# Fitting an antibody Fv to PqqD

How can antibody loops hold a surface where water-loving carboxylates lie beside small nonpolar side chains and exposed backbone? Covering such a patch displaces water, and buried polar groups need new partners. That is the problem at this helix-and-loop site on PqqD, the pyrroloquinoline quinone biosynthesis peptide chaperone from Actinomycetes.

Target: MERPVLGRGVRLIYDKTRQTHVVLHPEGVLVPNRTAVSVLELCDGVTTVPGIAEALGATYAGVREEEVGAVLARLAENGVVRWT

Starting Fv: VH: QVQLQQSDAELVKPGASVKISCKASGYTPKVLFFHWVKQKPEQGLEWIGYIRTNTGTTKYNEKFKGKATLTADKSSSTAYMQLNSLTSEDSAVYFCKMVFPNYWGQGTTLTVSS VL: DIVMTQSQKFMSTSLGNRVSVTCKASQNIDFHVAWFQQKPGQSPKTLIYSASKRHSGVPDRFTGSGSGTDFTLTINNVQSEDLAEYFCQQNRRYPLTFGGGTKLEIK

The predicted pose of the binder on its target:
Amino acid sequence: MERPVLGRGVRLIYDKTRQTHVVLHPEGVLVPNRTAVSVLELCDGVTTVPGIAEALGATYAGVREEEVGAVLARLAENGVVRWT
Amino acid sequence: QVQLQQSDAELVKPGASVKISCKASGYTPKVLFFHWVKQKPEQGLEWIGYIRTNTGTTKYNEKFKGKATLTADKSSSTAYMQLNSLTSEDSAVYFCKMVFPNYWGQGTTLTVSS
Amino acid sequence: DIVMTQSQKFMSTSLGNRVSVTCKASQNIDFHVAWFQQKPGQSPKTLIYSASKRHSGVPDRFTGSGSGTDFTLTINNVQSEDLAEYFCQQNRRYPLTFGGGTKLEIK
């Protein structure tokens, strides 16, 4: 069962100047959308993909598990997350 | 394993306030979502709201705005719910619930009696 | 608010039987339903999320089905430990709301 974690050298921080979260990547800075931020905050290397989807779906009204999976796949393609 | 320990049962008078705690121990994810749920005998379950511990962000059921105030202490992995201006309608068992891992606290019985 | 209606408050069955608990939403909630089990004197626990997905550790004799407004929790091969009250909950829209519950008795 896949357990996402932030990629090597990747950090999620709150940027006071932009008043939003940003992803610090060795190749630059990315500004994720709200859904991606929510997913990234749960990428701790221990929580499984179904676990992230369940947590967000049970807490944030209207969140679909499939949407979470798609967001994670895109983040992995971009090197923002990796699988453990 | 993760455990949620809630504070002890309370017997209070109408008009008072009470603060119920919910402490997570064991494995603790970086971000915790604590939900609060009210259960009255014969009336089922009502969702009060949630709090996210790392930011203090809350969402309330409109029915409980002004009645309940949710706070958290990130450093101790503890969530709190304060209930104000208590009446007999507030007598219930109150549960905290963490969504992932999916654990419920043991419940805190609140009795409001004159 | 979305009202979740469990029309049967009580159900009675025998060991080994199949029982179905139903839940109806007042409006379309797609698949945004969870089912909870609460045994006497205990706190609830999650059985099903997203209408049909079993939570970790839940026996496969518990299944969820339905979409839109009509949802069913089916318990196959009922066991003595299934004596409990069962609640549905929607999480399509705030506030999150529960059904009124169905108490299952085992003869």

All structures are models, and every verdict on binding is a prediction computed from them, not a measurement. Numbering runs sequentially along each chain. Each candidate is made from, and compared with, the best design so far.

## Light-chain Tyr94 to Phe

Problem: The starting design has no reliable pose, so its contacts are unknown. What follows from removing the hydroxyl of light-chain Tyr94, in CDR-L3?

Solution: The candidate is a poorer predicted binder and is dropped. Its pose is also uncertain, so no contact explains the decline.

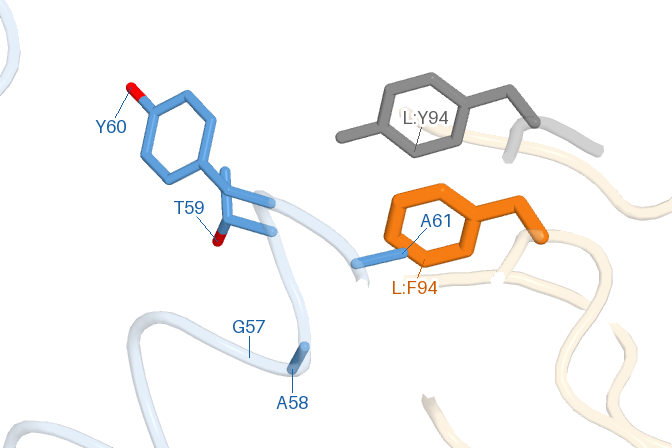
Light-chain Tyr94 to Phe near target Thr59, Tyr60 and Ala61, with the old side chain gray, the new one orange and target residues blue. Dashes in these pictures mark polar contacts in a single prediction; the description keeps to bonds found in a majority of the models.

## Heavy-chain Val99 to Leu, light-chain Tyr94 to Ser

Problem: Heavy-chain Val99, in CDR-H3, lengthens, while light-chain Tyr94 loses its ring. Neither has known contacts. How does the pair fare?

Solution: It makes a poorer predicted binder and is set aside. The pose stays unresolved, and neither edit can be singled out.

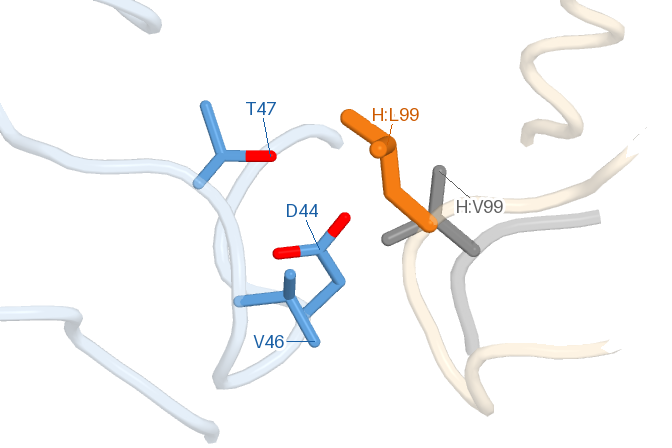
Heavy-chain Val99 to Leu near target Asp44, Val46 and Thr47, with the old binder laid onto the new pose.

## Heavy-chain Val99 to Leu, light-chain His32 to Asn

Problem: What if the same leucine accompanies a small amide replacing light-chain His32, in CDR-L1, whose partners are likewise unknown?

Solution: A poorer predicted binder results, again without a trustworthy pose. Both edits are discarded.

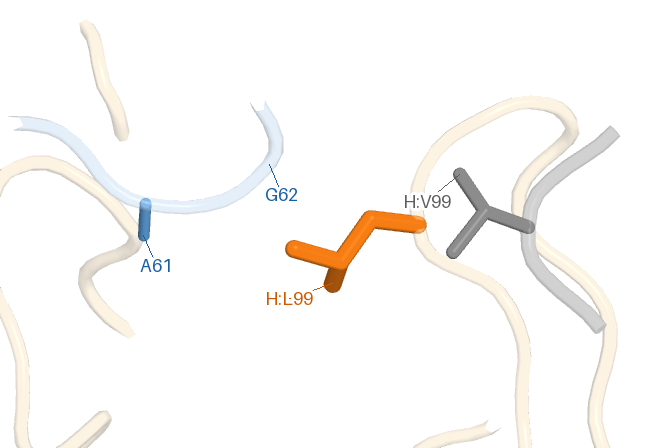
Heavy-chain Val99 to Leu near target Ala61 and Gly62, with the old binder superimposed on the new pose.

## Heavy-chain Phe33 to Leu, heavy-chain Arg52 to Asn

Problem: Heavy-chain Phe33 (CDR-H1) and Arg52 (CDR-H2) have no established contacts. What does giving up their ring and charge do?

Solution: The candidate is rejected as a poorer predicted binder. Its placement is too uncertain to show why.

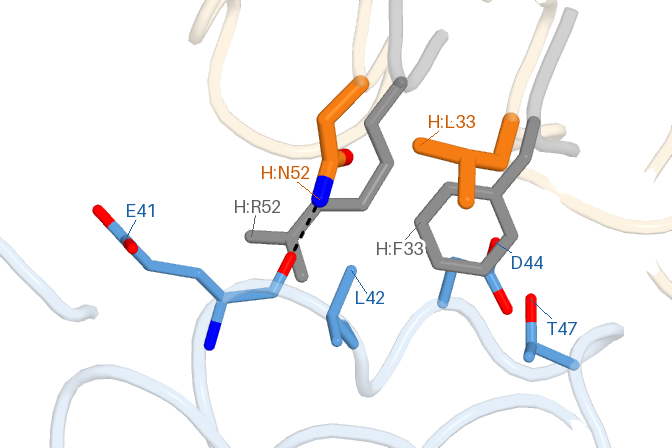
Heavy-chain Phe33 to Leu and Arg52 to Asn near target Glu41, Leu42, Asp44 and Thr47, with the old binder overlaid on the new pose.

## Heavy-chain Asn102 to Arg, light-chain Leu96 to Met

Problem: Heavy-chain Asn102 (CDR-H3) gains a positive charge, and light-chain Leu96 (CDR-L3) becomes more flexible. Neither has a known partner. What happens?

Solution: This is a poorer predicted binder, and the starting design stays. No dependable pose emerges to suggest a cause.

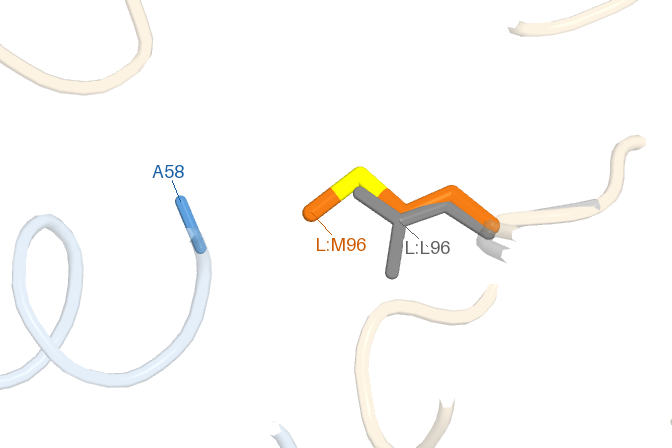
Light-chain Leu96 to Met near target Ala58, with the old binder laid onto the new pose.

## Heavy-chain Tyr50 to Asn, light-chain Tyr94 to Trp

Problem: Heavy-chain Tyr50, in CDR-H2, shrinks while light-chain Tyr94 grows. With the contacts of both unknown, how does this exchange of bulk fare?

Solution: It yields a poorer predicted binder, still without a settled pose. Neither edit is kept.

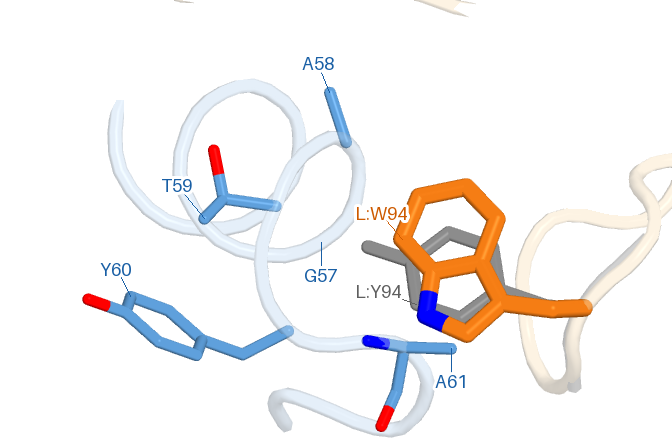
Light-chain Tyr94 to Trp near target Thr59, Tyr60 and Ala61, with the old binder superimposed on the new pose.

## Light-chain Asn91 to Ser

Problem: Light-chain Asn91, in CDR-L3, has no assigned contacts. What does a shorter polar side chain do?

Solution: Serine gives a poorer predicted binder and is dropped. The unreliable pose leaves the reason open.

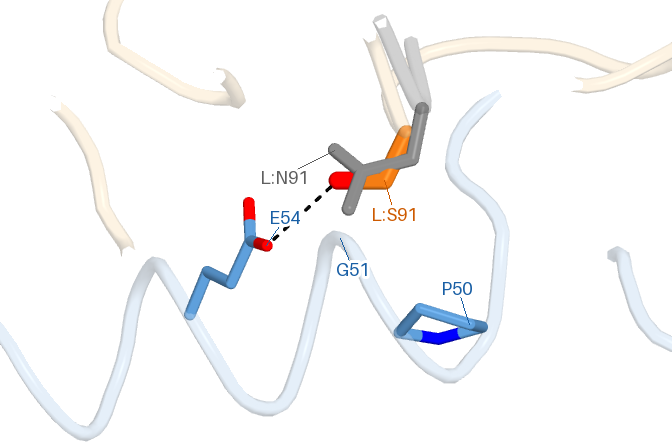
Light-chain Asn91 to Ser near target Pro50, Gly51 and Glu54, with the old binder overlaid on the new pose.

## Light-chain Leu96 to Phe

Problem: Light-chain Leu96 has no assigned contacts either. What does an aromatic side chain do here?

Solution: The candidate is a far better predicted binder and becomes the best design so far. A credible pose appears, with the new ring against target Thr59, Tyr60 and Ala61. A broad, rigid face probably seats this helix-to-loop turn better than leucine or the methionine tried earlier, though methionine came with another edit.

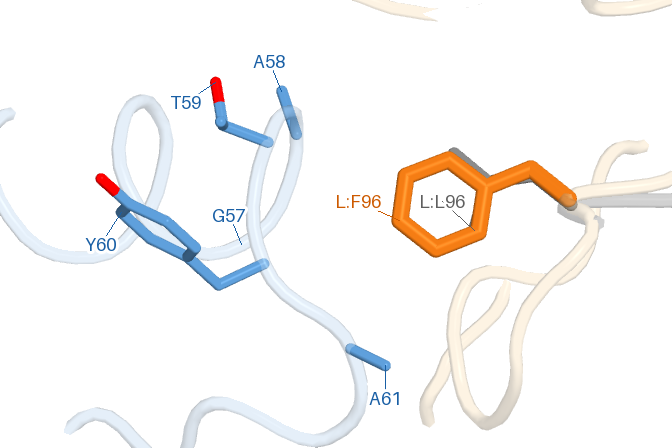
Light-chain Leu96 to Phe beside target Thr59, Tyr60 and Ala61.

## Light-chain Phe31 to Tyr, light-chain His32 to Asn

Problem: In CDR-L1, light-chain Phe31 makes no lasting contact, while His32 rests on target Gly62 and Val63. How do a phenol and an amide compare?

Solution: Together they make a better predicted binder, and both are kept. Light-chain Tyr31 packs against target Arg64 and Glu66, hydrogen bonding to Glu66 and the Glu65 backbone. Light-chain Asn32 touches target Gly62 and hydrogen bonds to the Val63 backbone, and light-chain Asp30 gains a salt bridge with target Arg64. Polar partners plausibly suit this exposed loop, but the credit cannot be divided.

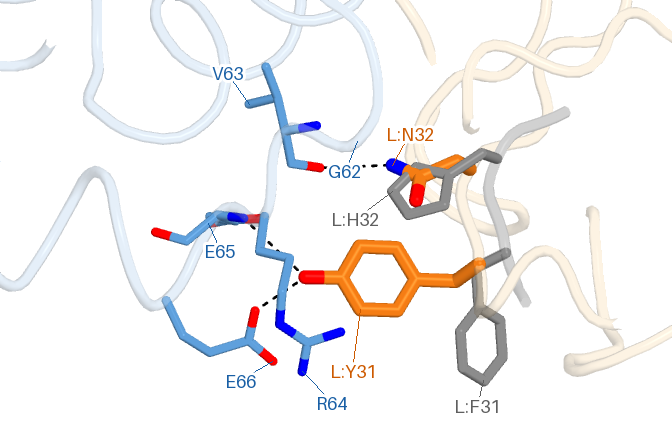
Light-chain Phe31 to Tyr and His32 to Asn beside target Gly62 through Glu66.

## Heavy-chain Arg52 to Lys, light-chain Tyr31 to Leu

Problem: Heavy-chain Arg52 forms a salt bridge with target Glu41, and light-chain Tyr31 has the contacts just described. What follows from swapping the cation and removing the phenol?

Solution: The result is a better predicted binder, so both edits carry forward. Heavy-chain Lys52 preserves the salt bridge, while light-chain Leu31 has no steady partner. The contacts do not explain the gain, but they suggest the tyrosine's bonds are dispensable.

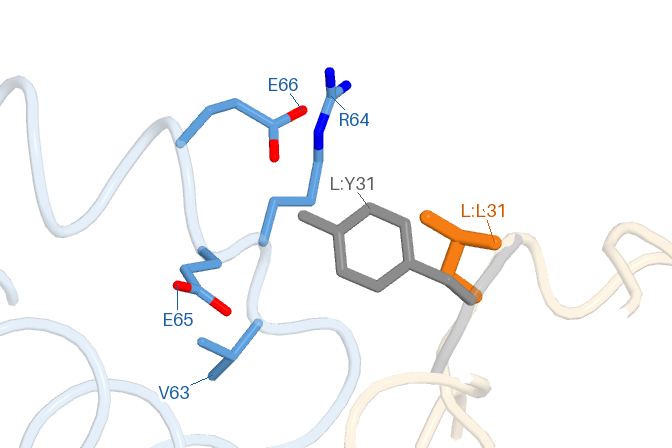
Light-chain Tyr31 to Leu near target Arg64, Glu65 and Glu66.

## Heavy-chain Thr28 to Lys, light-chain Asn91 to Ser

Problem: Heavy-chain Thr28, in CDR-H1, has no steady target contact. Light-chain Asn91 hydrogen bonds to the target Gly57 backbone and pairs backbone to backbone with Gly62. What do lysine and serine change?

Solution: Predicted binding is about the same, and neither edit is adopted. Heavy-chain Lys28 finds no partner, and light-chain Ser91 makes the same bonds as asparagine. Serine seems tolerable in this pose, although it hurt the starting design.

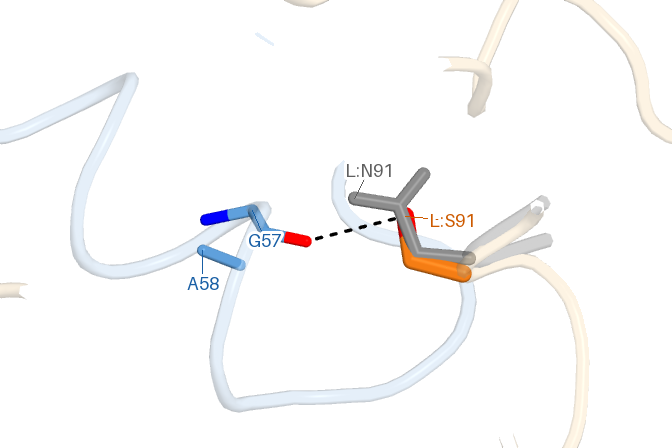
Light-chain Asn91 to Ser beside target Gly57 and Ala58.

## Heavy-chain Val99 to Leu, heavy-chain Phe100 to Pro

Problem: In CDR-H3, heavy-chain Val99 touches target Ala58, and Phe100 lies against target Leu42, Asp44, Thr47 and Ala55. How does the reshaped loop fare?

Solution: A better predicted binder emerges and becomes the best design so far. Heavy-chain Leu99 reaches target Ala55 as well as Ala58, while heavy-chain Pro100 keeps the phenylalanine's partners except Asp44. Heavy-chain Pro29 and Asn102 gain packing on target Val46 and Glu54, respectively. Light-chain Lys53 loses a salt bridge with target Glu65, and light-chain Phe96 leaves target Tyr60.

Proline may stiffen the loop while leucine covers the alanines. Leucine appeared earlier in poorer predicted binders, so any benefit probably depends on its surroundings.

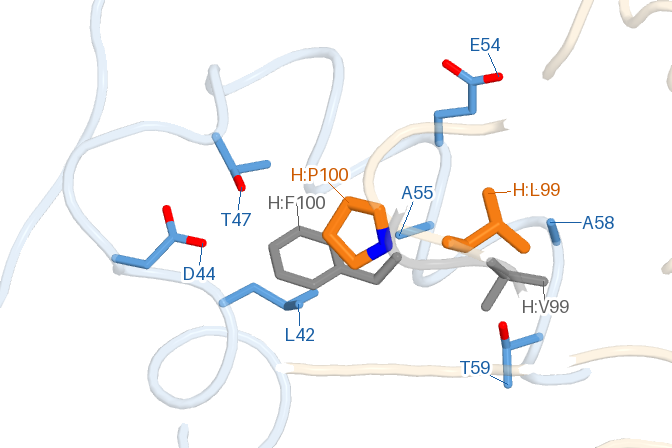
Heavy-chain Val99 to Leu and Phe100 to Pro beside target Leu42, Thr47, Ala55 and Ala58.

## Light-chain Tyr94 to Ile

Problem: Light-chain Tyr94 packs against target Tyr60 and Ala61 and hydrogen bonds to the backbone of Thr59 and Ala61. What does a branched aliphatic side chain do here?

Solution: Isoleucine makes a poorer predicted binder and is rejected. It holds no steady contact, and despite some new contacts elsewhere, light-chain Asn32 loses target Gly62 and Val63. Tyrosine probably fits because its ring both packs and positions a hydroxyl. The phenylalanine, serine and tryptophan tried earlier also lack that combination.

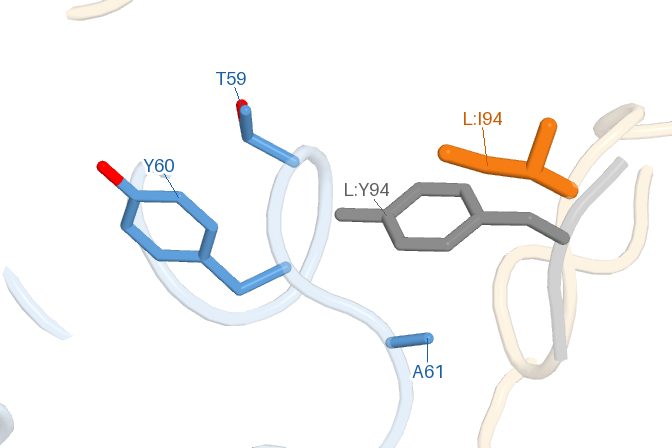
Light-chain Tyr94 to Ile near target Thr59, Tyr60 and Ala61.

## Heavy-chain Phe33 to Arg, light-chain Tyr49 to Lys

Problem: Heavy-chain Phe33 rests on target Thr59 and Tyr60, and light-chain Tyr49, in the framework, on target Glu54. What happens when both rings become cations?

Solution: The candidate is a poorer predicted binder and is not kept. Yet heavy-chain Arg33 retains the packing, hydrogen bonds to target Tyr60 and forms a salt bridge with Glu41. Light-chain Lys49 forms salt bridges with target Glu54 and Glu65. Some packing is lost elsewhere, including heavy-chain Leu99 on target Ala58. The ion pairs may not repay the cost of losing the rings and stripping water from charges.

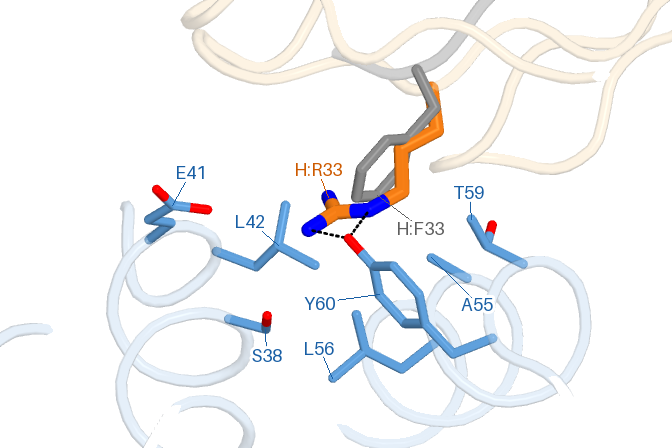
Heavy-chain Phe33 to Arg beside target Glu41, Thr59 and Tyr60.

## Heavy-chain Val31 to Lys, light-chain Tyr94 to Ile

Problem: Heavy-chain Val31, in CDR-H1, has no lasting contact, while light-chain Tyr94 engages target Thr59 through Ala61. How does isoleucine fare with lysine alongside?

Solution: This far poorer predicted binder is discarded. Heavy-chain Lys31 touches target Glu41 without a salt bridge, light-chain Ile94 again finds no partner, and light-chain Arg92 loses its backbone bond to target Gly62. The drop exceeds that of isoleucine alone, suggesting that lysine adds to the harm.

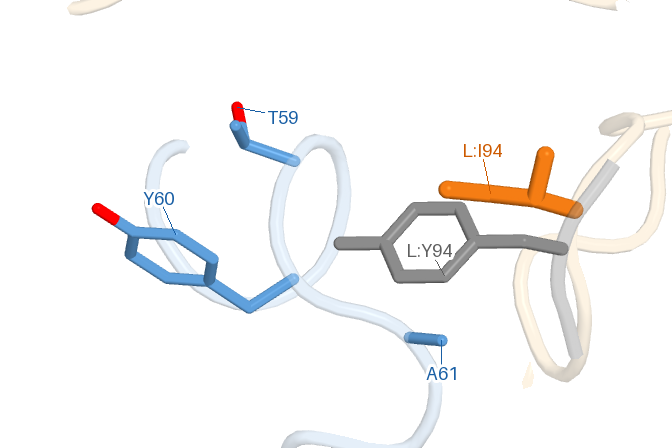
Light-chain Tyr94 to Ile near target Thr59, Tyr60 and Ala61.

## Heavy-chain Lys52 to Arg, light-chain Asn32 to His

Problem: Heavy-chain Lys52 pairs with target Glu41, while light-chain Asn32 touches target Gly62 and bonds to the Val63 backbone. What does restoring both starting residues do?

Solution: It produces a poorer predicted binder, so lysine and asparagine stay. The salt bridge and backbone bond survive, and light-chain His32 adds packing on target Val63 and Arg64, though heavy-chain Pro29 leaves target Val46. These contacts offer no clear explanation.

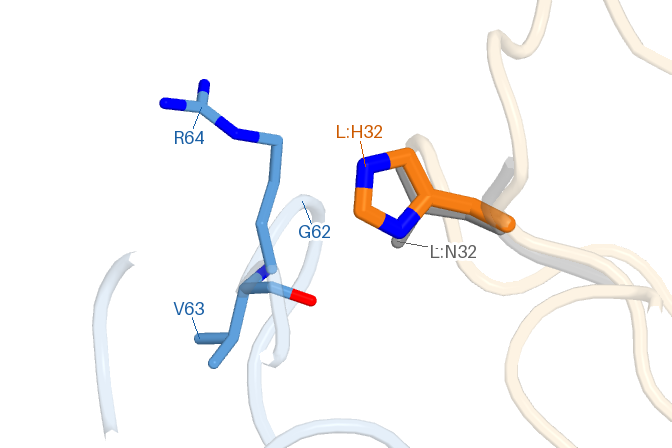
Light-chain Asn32 to His beside target Gly62, Val63 and Arg64.

## Heavy-chain Tyr27 to Gly, heavy-chain Leu99 to Ile

Problem: Heavy-chain Tyr27, in CDR-H1, has no steady partner, and Leu99 covers target Ala55 and Ala58. What follows from removing one side chain and moving the other's branch?

Solution: The candidate is a comparable predicted binder, and the best design so far stays. Heavy-chain Gly27 also lacks a partner, while Ile99 packs on target Glu54 and Ala55. Light-chain Phe96 regains target Tyr60 as heavy-chain Pro29 loses target Val46, so the shifts may roughly cancel.

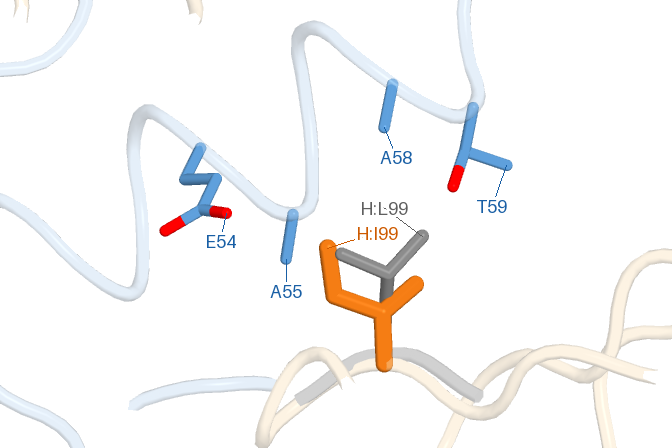
Heavy-chain Leu99 to Ile beside target Glu54, Ala55 and Ala58.

## What this target wants from a binder

The best design overall is a far better predicted binder than the start, with a confidently modeled interface. It carries heavy-chain Lys52, Leu99 and Pro100 and light-chain Leu31, Asn32 and Phe96.

Final Fv: VH: QVQLQQSDAELVKPGASVKISCKASGYTPKVLFFHWVKQKPEQGLEWIGYIKTNTGTTKYNEKFKGKATLTADKSSSTAYMQLNSLTSEDSAVYFCKMLPPNYWGQGTTLTVSS VL: DIVMTQSQKFMSTSLGNRVSVTCKASQNIDLNVAWFQQKPGQSPKTLIYSASKRHSGVPDRFTGSGSGTDFTLTINNVQSEDLAEYFCQQNRRYPFTFGGGTKLEIK

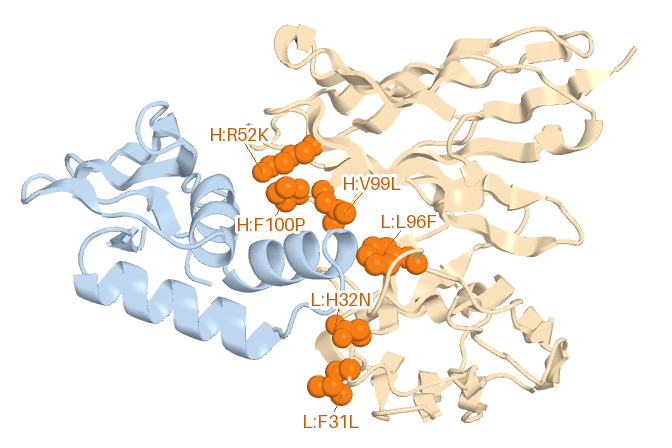
The final complex, with the target pale blue, the binder pale orange and side chains that differ from the start as orange spheres.

The predictions favor aromatic cover over target Thr59 through Ala61. The clearest evidence supports phenylalanine at light-chain 96 and tyrosine at light-chain 94, with heavy-chain Phe33 and Tyr50 packing alongside. Target Leu42, Thr47, Ala55 and Ala58 suit compact nonpolar residues, such as proline at heavy-chain 100 and leucine or isoleucine at heavy-chain 99.

The backbone at target Gly57, Gly62 and Val63 takes hydrogen bonds from light-chain Asn91, the backbone of light-chain Arg92, and light-chain Asn32. Target Glu41 pairs with heavy-chain Lys52 and Asn54, while target Glu54 takes hydrogen bonds from heavy-chain Asn102 and light-chain His55.

The predictions argue against replacing light-chain Tyr94, trading interface rings for charges, or adding cations simply because the site is acidic. Extra contacts alone do not make a better predicted binder.